# Redesigning a minibinder for an ArsR family protein

The target is a bacterial regulatory protein of the ArsR family, from Cyanophyceae.

Target sequence: MRVLDHTVNASSATAPAPSLTEAGARALLKALADPLRLQVLEALGDGERCVCDLGGDLGLAQSKLSFHLKVMREAGLLAARDQGRWTYYRLQPEAIGALQQWLDRLVVHSQRPAPACPD

Starting binder sequence: SMLAEMLEFLRENGAPEEIVERMRQKAEAAGGRKSDEDIIIEMYREAEDDDDDELARLFEEMYEELQQ

Predicted structure:
Amino acid sequence: MRVLDHTVNASSATAPAPSLTEAGARALLKALADPLRLQVLEALGDGERCVCDLGGDLGLAQSKLSFHLKVMREAGLLAARDQGRWTYYRLQPEAIGALQQWLDRLVVHSQRPAPACPD
Amino acid sequence: SMLAEMLEFLRENGAPEEIVERMRQKAEAAGGRKSDEDIIIEMYREAEDDDDDELARLFEEMYEELQQ
């Protein structure tokens, strides 16, 4: 996935997902910060969908949906497969997991008290 | 070609010549290995990185026109 330090193709593989860089986390956050892309994300939460069904469910023209799907796929949030003339999309749980881990690293030491200010 | 039409779209919509030239250079560097859609998405992401919402929307519009 382009926003990660390494490519991970299977979530059940023995290797953990690569850690996000700050730039990688920013790219994922920018991809999610669009209302239509959030709706796509939620719609795919129930499983893989073909692009036609997504468009119908979301009330979007296919050209507009296609743009947002490409943005999300390039960010690593989606995987696509073609079967015949149809394209199917599913969430990439590795990208979501990587963002969760990046945020968790912030929390681990966030409650440490500050040292006293120097005089 | 579609490149010429995309560059004219940018000019007609007031994009700075720097942006027009950047798109031309990306297309030439790709040498046909990237689709027009891929190049548009790259330009879109660069506009987002610059926090240029107007330019980002222009590339979104360009992508949608290409799909019709």

All structures and binding outcomes here are computed predictions, not measurements.

## Leu10 to Ala, Ile41 to Phe, Arg45 to Gln, Glu60 to Val

The binder's Ile41 rests against target Phe67 and Lys70, Arg45 hydrogen-bonds to the backbone of target Glu74, and Glu60 meets target Lys64 and Phe67. Leu10 has no lasting target contact.

Carrying these swaps, the binder is predicted to bind worse than the parent sequence, meaning the best design so far. No reliable pose emerges to show why.

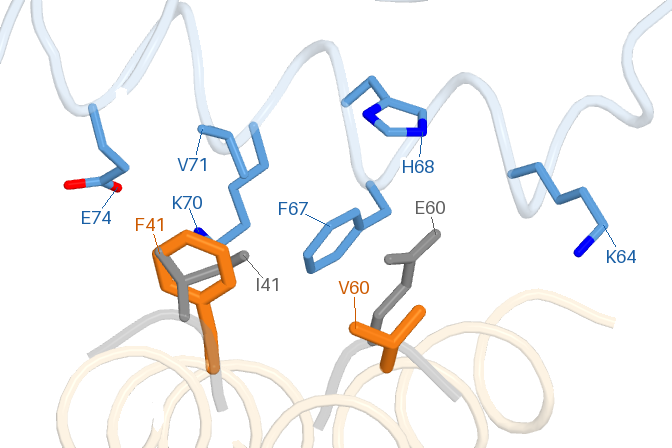
Ile41 to Phe and Glu60 to Val, with old side chains gray, new ones orange, and target residues including Lys64, Phe67 and Lys70 blue. Only one of the repeated predictions is pictured each time, with dashes for its possible hydrogen bonds; the text follows the consensus of the predictions, so the two can differ.

## Asp38 to His, Glu48 to Trp

Asp38 forms a salt bridge with target Lys70 but sits near the like-charged target Glu74. Glu48 pairs with target Arg37 and makes a backbone hydrogen bond with target Lys30.

This variant's modelled binding is judged worse than the parent's. Its placement is uncertain, but removing acids that face positive charges may be costly.

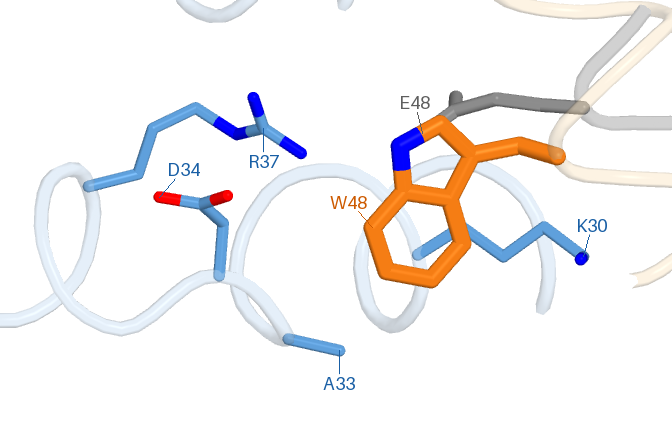
Glu48 to Trp near target Lys30 and Arg37.

## Met43 to Ala, Glu48 to Met, Glu61 to Arg, Tyr63 to Phe

Tyr63 lies against target Ser66, Phe67 and Lys70, hydrogen-bonding to the serine. Glu48 engages target Lys30 and Arg37, while Met43 and Glu61 lack consistent target partners.

The variant is predicted to associate far less readily than the parent sequence. Without a dependable pose, the cause stays open.

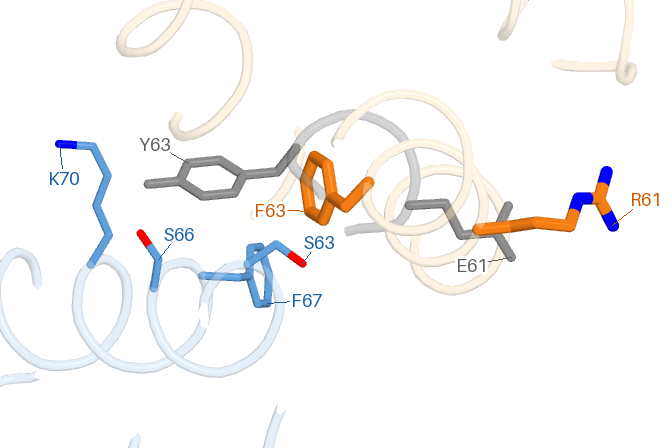
Tyr63 to Phe and Glu61 to Arg, laid onto the earlier design's pose, with target Ser66, Phe67 and Lys70.

## Tyr44 to Trp, Arg45 to Lys, Glu48 to Trp, Tyr63 to Phe

Tyr44 and Tyr63 both touch target Phe67, Arg45 reaches target Glu74, and Glu48 pairs with target Arg37.

In the modelled complex, the variant is predicted to bind less favorably than the parent and finds no clear position. The two tryptophans may be hard to accommodate.

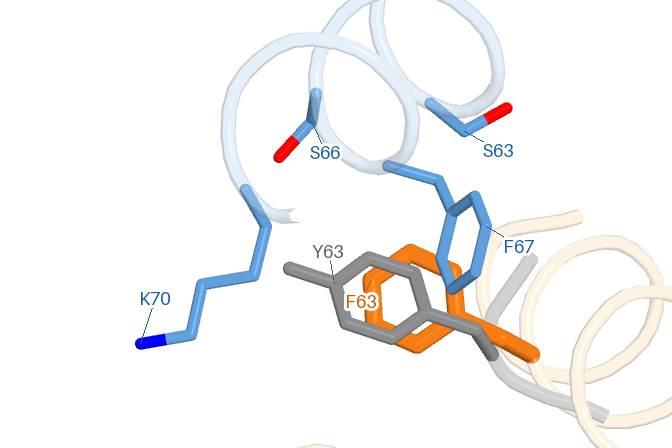
Tyr63 to Phe beside target Ser66, Phe67 and Lys70.

## Tyr44 to Ile, Asp49 to Ile, Asp51 to Glu, Gln67 to Asn

Tyr44 covers target Phe67 and Val71, and Gln67 touches target Ser63. Asp49 and Asp51 form salt bridges with target Arg26 and Lys30, respectively.

With these swaps, the binder is expected to bind far worse than the parent. Its pose is unresolved, though losing both a ring and a paired charge could explain the drop.

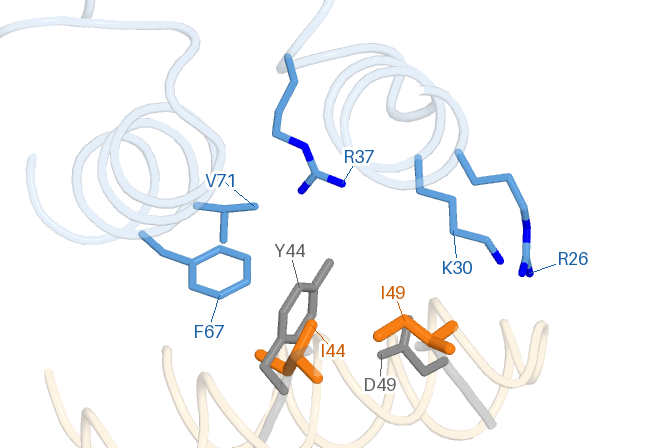
Asp49 to Ile and Tyr44 to Ile with target Arg26, Phe67 and Val71.

## Arg45 to Gly, Glu64 to Ser

Arg45 bonds to the backbone of target Glu74. Glu64 touches target Ser63 and pairs with target Lys64.

Compared with the parent sequence, predicted binding is worse. No trustworthy pose results, but glycine may loosen the binder's third helix, and serine cannot form a salt bridge.

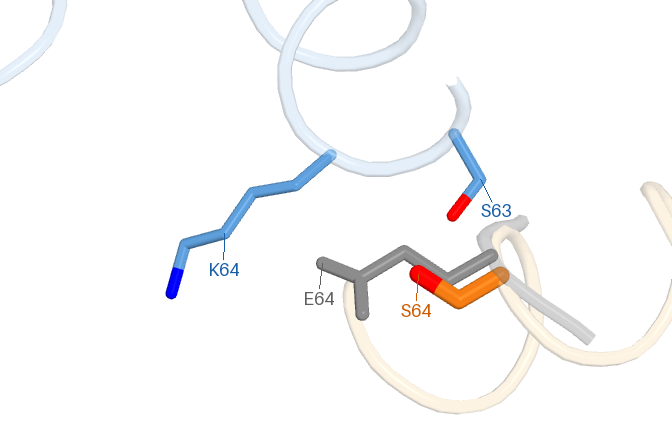
Glu64 to Ser beside target Ser63 and Lys64.

## Glu61 to Arg, Tyr63 to Phe

On the binder's fourth helix, Glu61 has no regular target partner, while Tyr63 offers its hydroxyl to target Ser66.

This variant is predicted to associate more readily, and it becomes the parent sequence. Phe63 loses the hydrogen bond but still lies against target Ser66, Phe67 and Lys70, suggesting the hydroxyl is dispensable. Arg61 gains no lasting contact, so the contacts do not explain the improvement.

The same pair is predicted to fare far worse alongside Met43 to Ala and Glu48 to Met, which implicates one or both of those swaps.

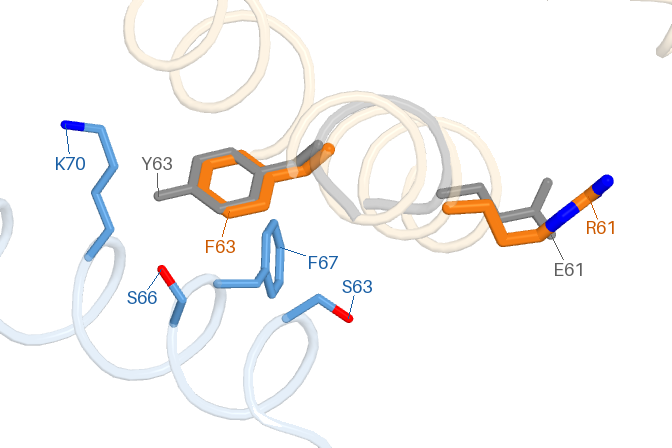
Tyr63 to Phe and Glu61 to Arg with target Ser66, Phe67 and Lys70.

## Arg45 to Met, Asp49 to Glu, Glu60 to Gln, Gln67 to Asn

In the new parent, Arg45 only grazes target Ala27, Glu74 and Ala75, and Asp49 brushes target Arg26 and Lys30. Glu60 engages target Lys64, Phe67 and His68, while Gln67 touches target Ser63.

In simulations, the variant is predicted to bind far more favorably, and all four swaps join the parent sequence.

Met45 settles against target Glu74 and Ala75, and Glu49 makes a backbone hydrogen bond with target Arg26. Gln60 keeps only target Phe67, and Asn67 hardly reaches target Ser63. Elsewhere, salt bridges link Glu37 to target Lys70 and Asp51 to target Arg26. Asp38 escapes the like charge of target Glu74, although Tyr44 and Glu48 lose their bonds to target Arg37. Closer packing and rearranged charge pairs probably outweigh the losses, but no single swap can take the credit.

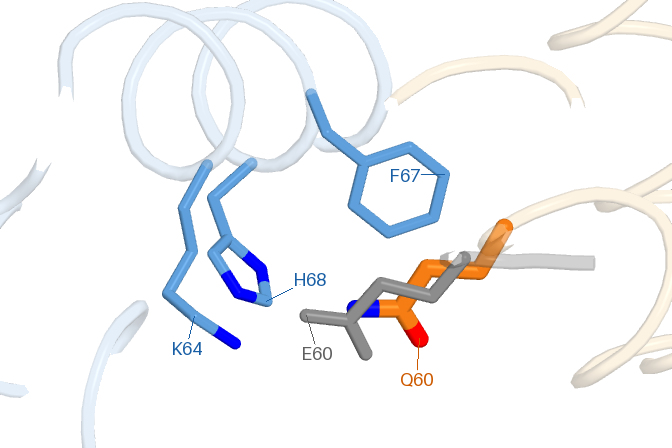
Glu60 to Gln near target Lys64, Phe67 and His68.

## Glu37 to His, Asp38 to His, Phe63 to Glu, Glu64 to Phe

Glu37 and Asp38 now pair with target Lys70 and Arg73, respectively. Phe63 sits against target Phe67, while Glu64 skims target Ser63 and Lys64.

Carrying these swaps, the binder is predicted to bind far worse than the parent. Its placement is unclear, but removing two paired acids and a packed ring is a plausible cause.

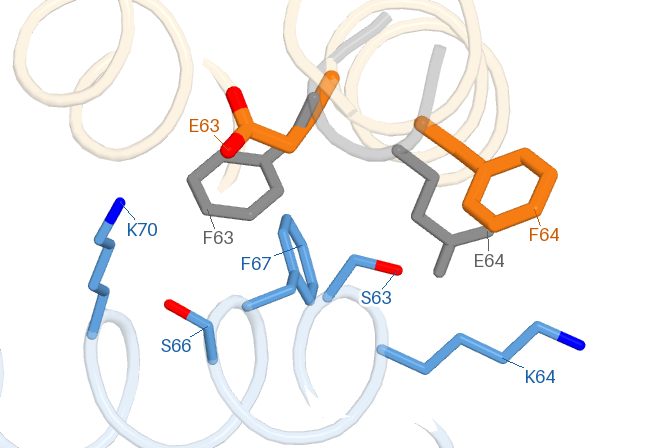
Phe63 to Glu and Glu64 to Phe with target Lys64, Phe67 and Lys70.

## Glu37 to Asp, Ile41 to Ala, Glu48 to Asp, Glu49 to Asn

Ile41 nestles among target Phe67, Lys70, Val71 and Glu74. Glu37, Glu48 and Glu49 bond to target Lys70, Lys30 and Arg26, respectively.

This variant's computed binding is judged far worse than the parent's. Asn49 keeps its backbone bond, but the other three new residues scarcely reach the target, and Asp38 again approaches target Glu74. The shorter side chains seem unable to span the gap.

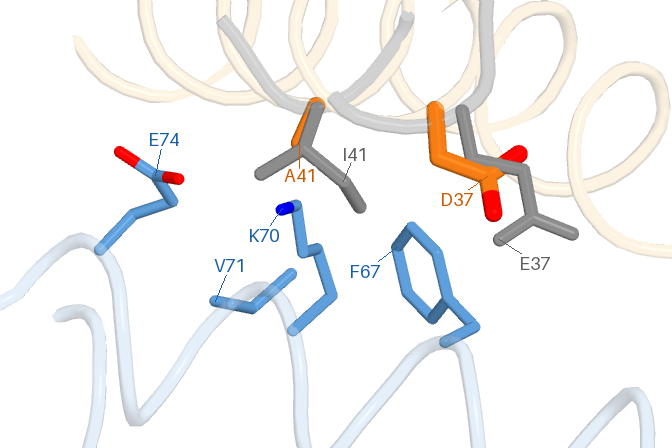
Ile41 to Ala and Glu37 to Asp near target Phe67, Lys70 and Glu74.

## Ile41 to Phe, Glu49 to Asp, Ala56 to Tyr, Gln60 to Val

Ile41 and Gln60 both touch target Phe67, Glu49 bonds to target Arg26, and Ala56 has no stable target contact.

The variant is expected to associate far less readily than the parent. No reliable pose is found, though the added rings may cause crowding.

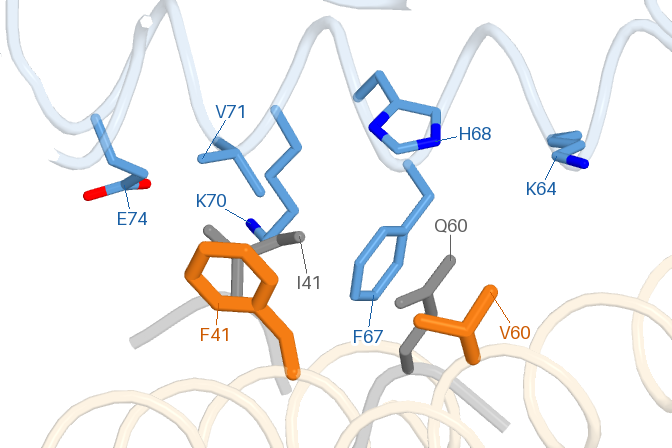
Ile41 to Phe and Gln60 to Val around target Phe67 and Lys70.

## Asp38 to Ala, Ile41 to Glu, Met45 to Phe, Glu48 to Gln

Asp38 pairs with target Arg73, and Glu48 bonds to target Lys30. Ile41 and Met45 line the target helix from Phe67 to Ala75.

Modelled with the target, the variant is predicted to bind far less favorably than the parent and lacks a convincing pose. One possible cost is placing a charge beside the nonpolar target Val71 and acidic target Glu74.

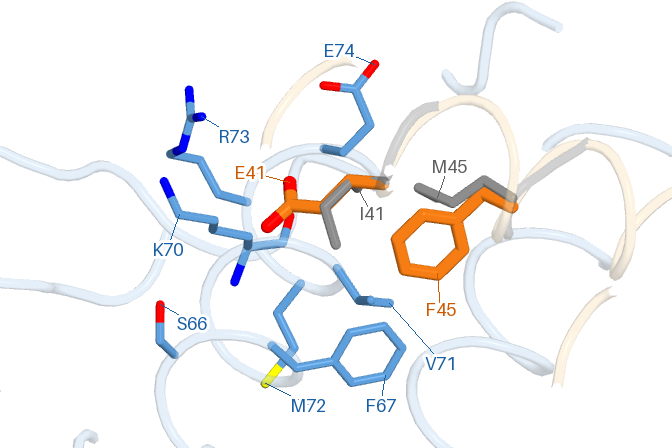
Ile41 to Glu and Met45 to Phe, laid onto the earlier design's pose, with target Phe67, Val71 and Glu74.

## Asp51 to Glu, Phe63 to Leu

Asp51, in a binder loop, bridges target Arg26 and Lys30. Phe63 contacts target Ser66, Phe67 and Lys70.

With this pair, the binder is predicted to bind far worse than the parent, in no well-defined position. Both swaps preserve charge, so shape probably matters.

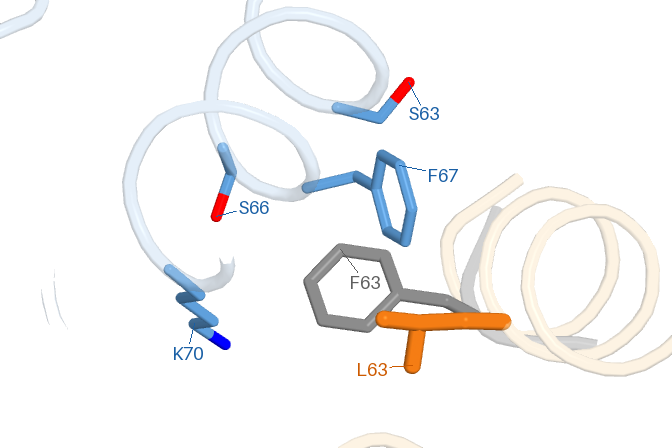
Phe63 to Leu beside target Ser66, Phe67 and Lys70.

## Glu49 to Arg, Phe63 to Asp

Glu49 makes a backbone hydrogen bond with target Arg26, while Phe63 spans target Ser66, Phe67 and Lys70.

Against the parent sequence, modelled binding is judged worse. Arg49 keeps the backbone bond despite its reversed charge, but Asp63 touches only target Phe67. Reduced packing may contribute.

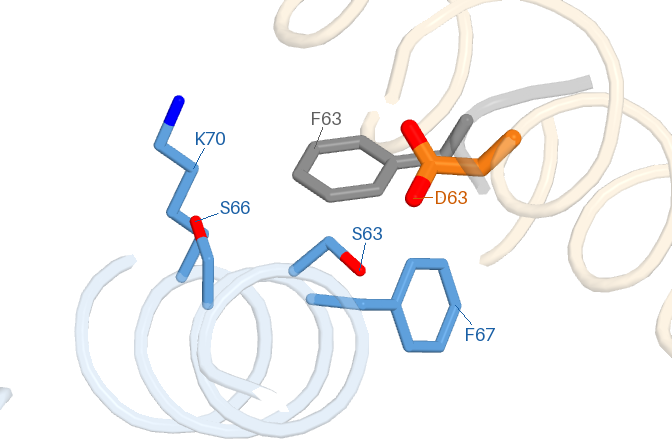
Phe63 to Asp with target Ser66, Phe67 and Lys70.

## Met45 to Asn, Asp51 to Gln

Met45 leans on target Glu74 and Ala75, and Asp51 pairs with target Arg26 and Lys30.

The variant is predicted to associate far less readily than the parent. Neither new residue holds a contact, Glu37 loses its salt bridge, and Asp38 nears target Glu74. A new bridge from Glu49 to target Arg26 apparently cannot compensate.

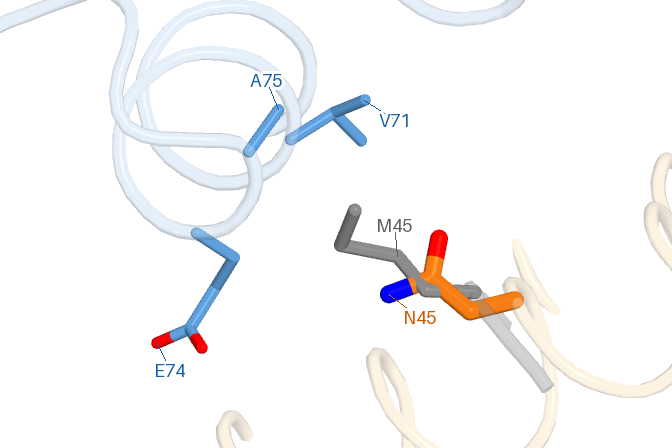
Met45 to Asn near target Val71, Glu74 and Ala75.

## Gln60 to Glu, Phe63 to Met

Both original residues touch target Phe67, and Phe63 also reaches target Ser66 and Lys70.

In simulations, the variant is predicted to bind far less favorably than the parent. Both replacements contact only target Phe67, so Glu60 does not recover its earlier salt bridge. Flexible methionine may be a poor substitute for a flat ring.

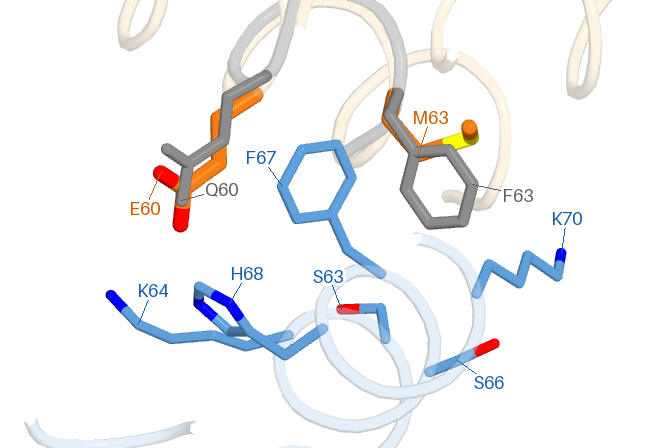
Phe63 to Met and Gln60 to Glu with target Lys64, Ser66, Phe67 and Lys70.

## Asp38 to Trp, Ile41 to Met, Met45 to Trp, Glu48 to Gln

Asp38 pairs with target Arg73, Ile41 and Met45 both meet target Glu74, and Glu48 bonds to target Lys30.

Carrying these swaps, the binder is expected to bind far worse than the parent. Met41 and Gln48 preserve the old contacts, and Trp45 touches target Val71 and hydrogen-bonds to target Glu74. However, the salt bridges from binder positions 37 and 38 disappear, which may outweigh that packing.

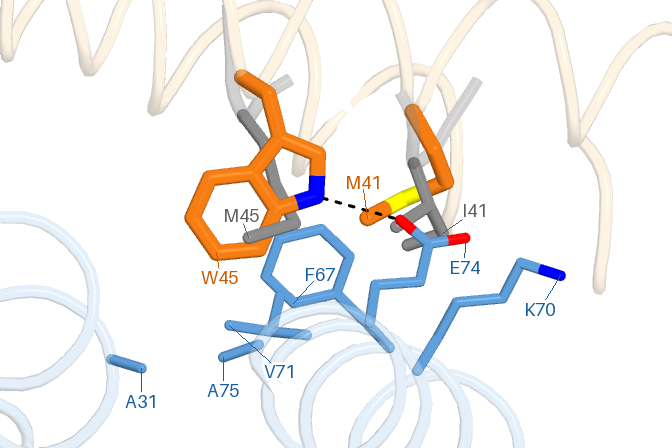
Ile41 to Met and Met45 to Trp near target Phe67, Val71 and Glu74.

## Glu37 to Asp, Phe63 to Ile

Glu37 and Phe63 both press against target Lys70, with Glu37 also forming a salt bridge.

This variant's predicted binding is judged far worse than the parent's. Its pose is uncertain, but a shorter acid and a missing ring could both loosen the hold on that lysine.

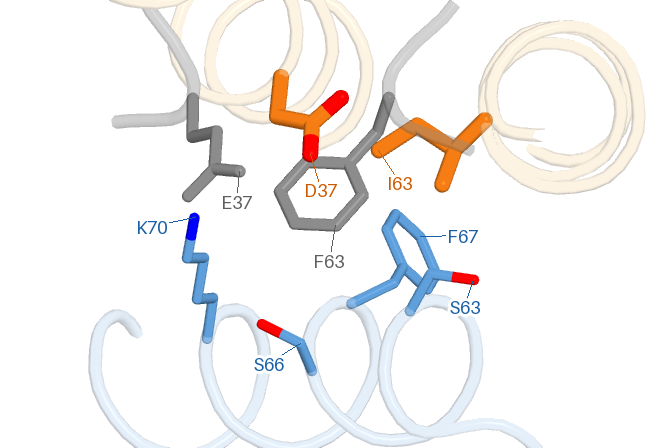
Phe63 to Ile and Glu37 to Asp with target Ser66, Phe67 and Lys70.

## What this target wants from a binder

The best design carries Arg45 to Met, Asp49 to Glu, Glu60 to Gln, Glu61 to Arg, Tyr63 to Phe and Gln67 to Asn. It is predicted to bind far better than the start, with a confidently modelled interface.

Final binder sequence: SMLAEMLEFLRENGAPEEIVERMRQKAEAAGGRKSDEDIIIEMYMEAEEDDDDELARLFQRMFEELNQ

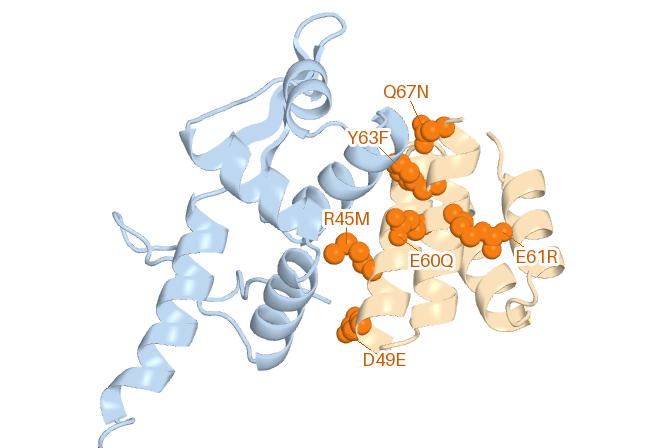
The final complex, with the target pale blue, the binder pale orange, and side chains that differ from the start as orange spheres.

The predictions favor close packing around target Phe67, supplied by the binder's Ile41, Tyr44, Gln60 and Phe63, with Met45 extending the patch to target Ala75. That suggests medium-sized nonpolar side chains at binder positions 41 and 45, aromatic rings at 44 and 63, and no need for a charge at 60.

Around this patch, they favor acids facing the target's positive charges: Glu37 for target Lys70, Asp38 for target Arg73, and Asp51 for target Arg26 and Lys30. The binder's Glu48 and Glu49 add backbone hydrogen bonds.

Because swaps always come in groups, advice on single positions remains an inference. Still, the predictions argue against replacing the binder's Phe63 with a nonaromatic residue, shrinking, enlarging or charging Ile41, and neutralizing or resizing the acids that form salt bridges in the final design.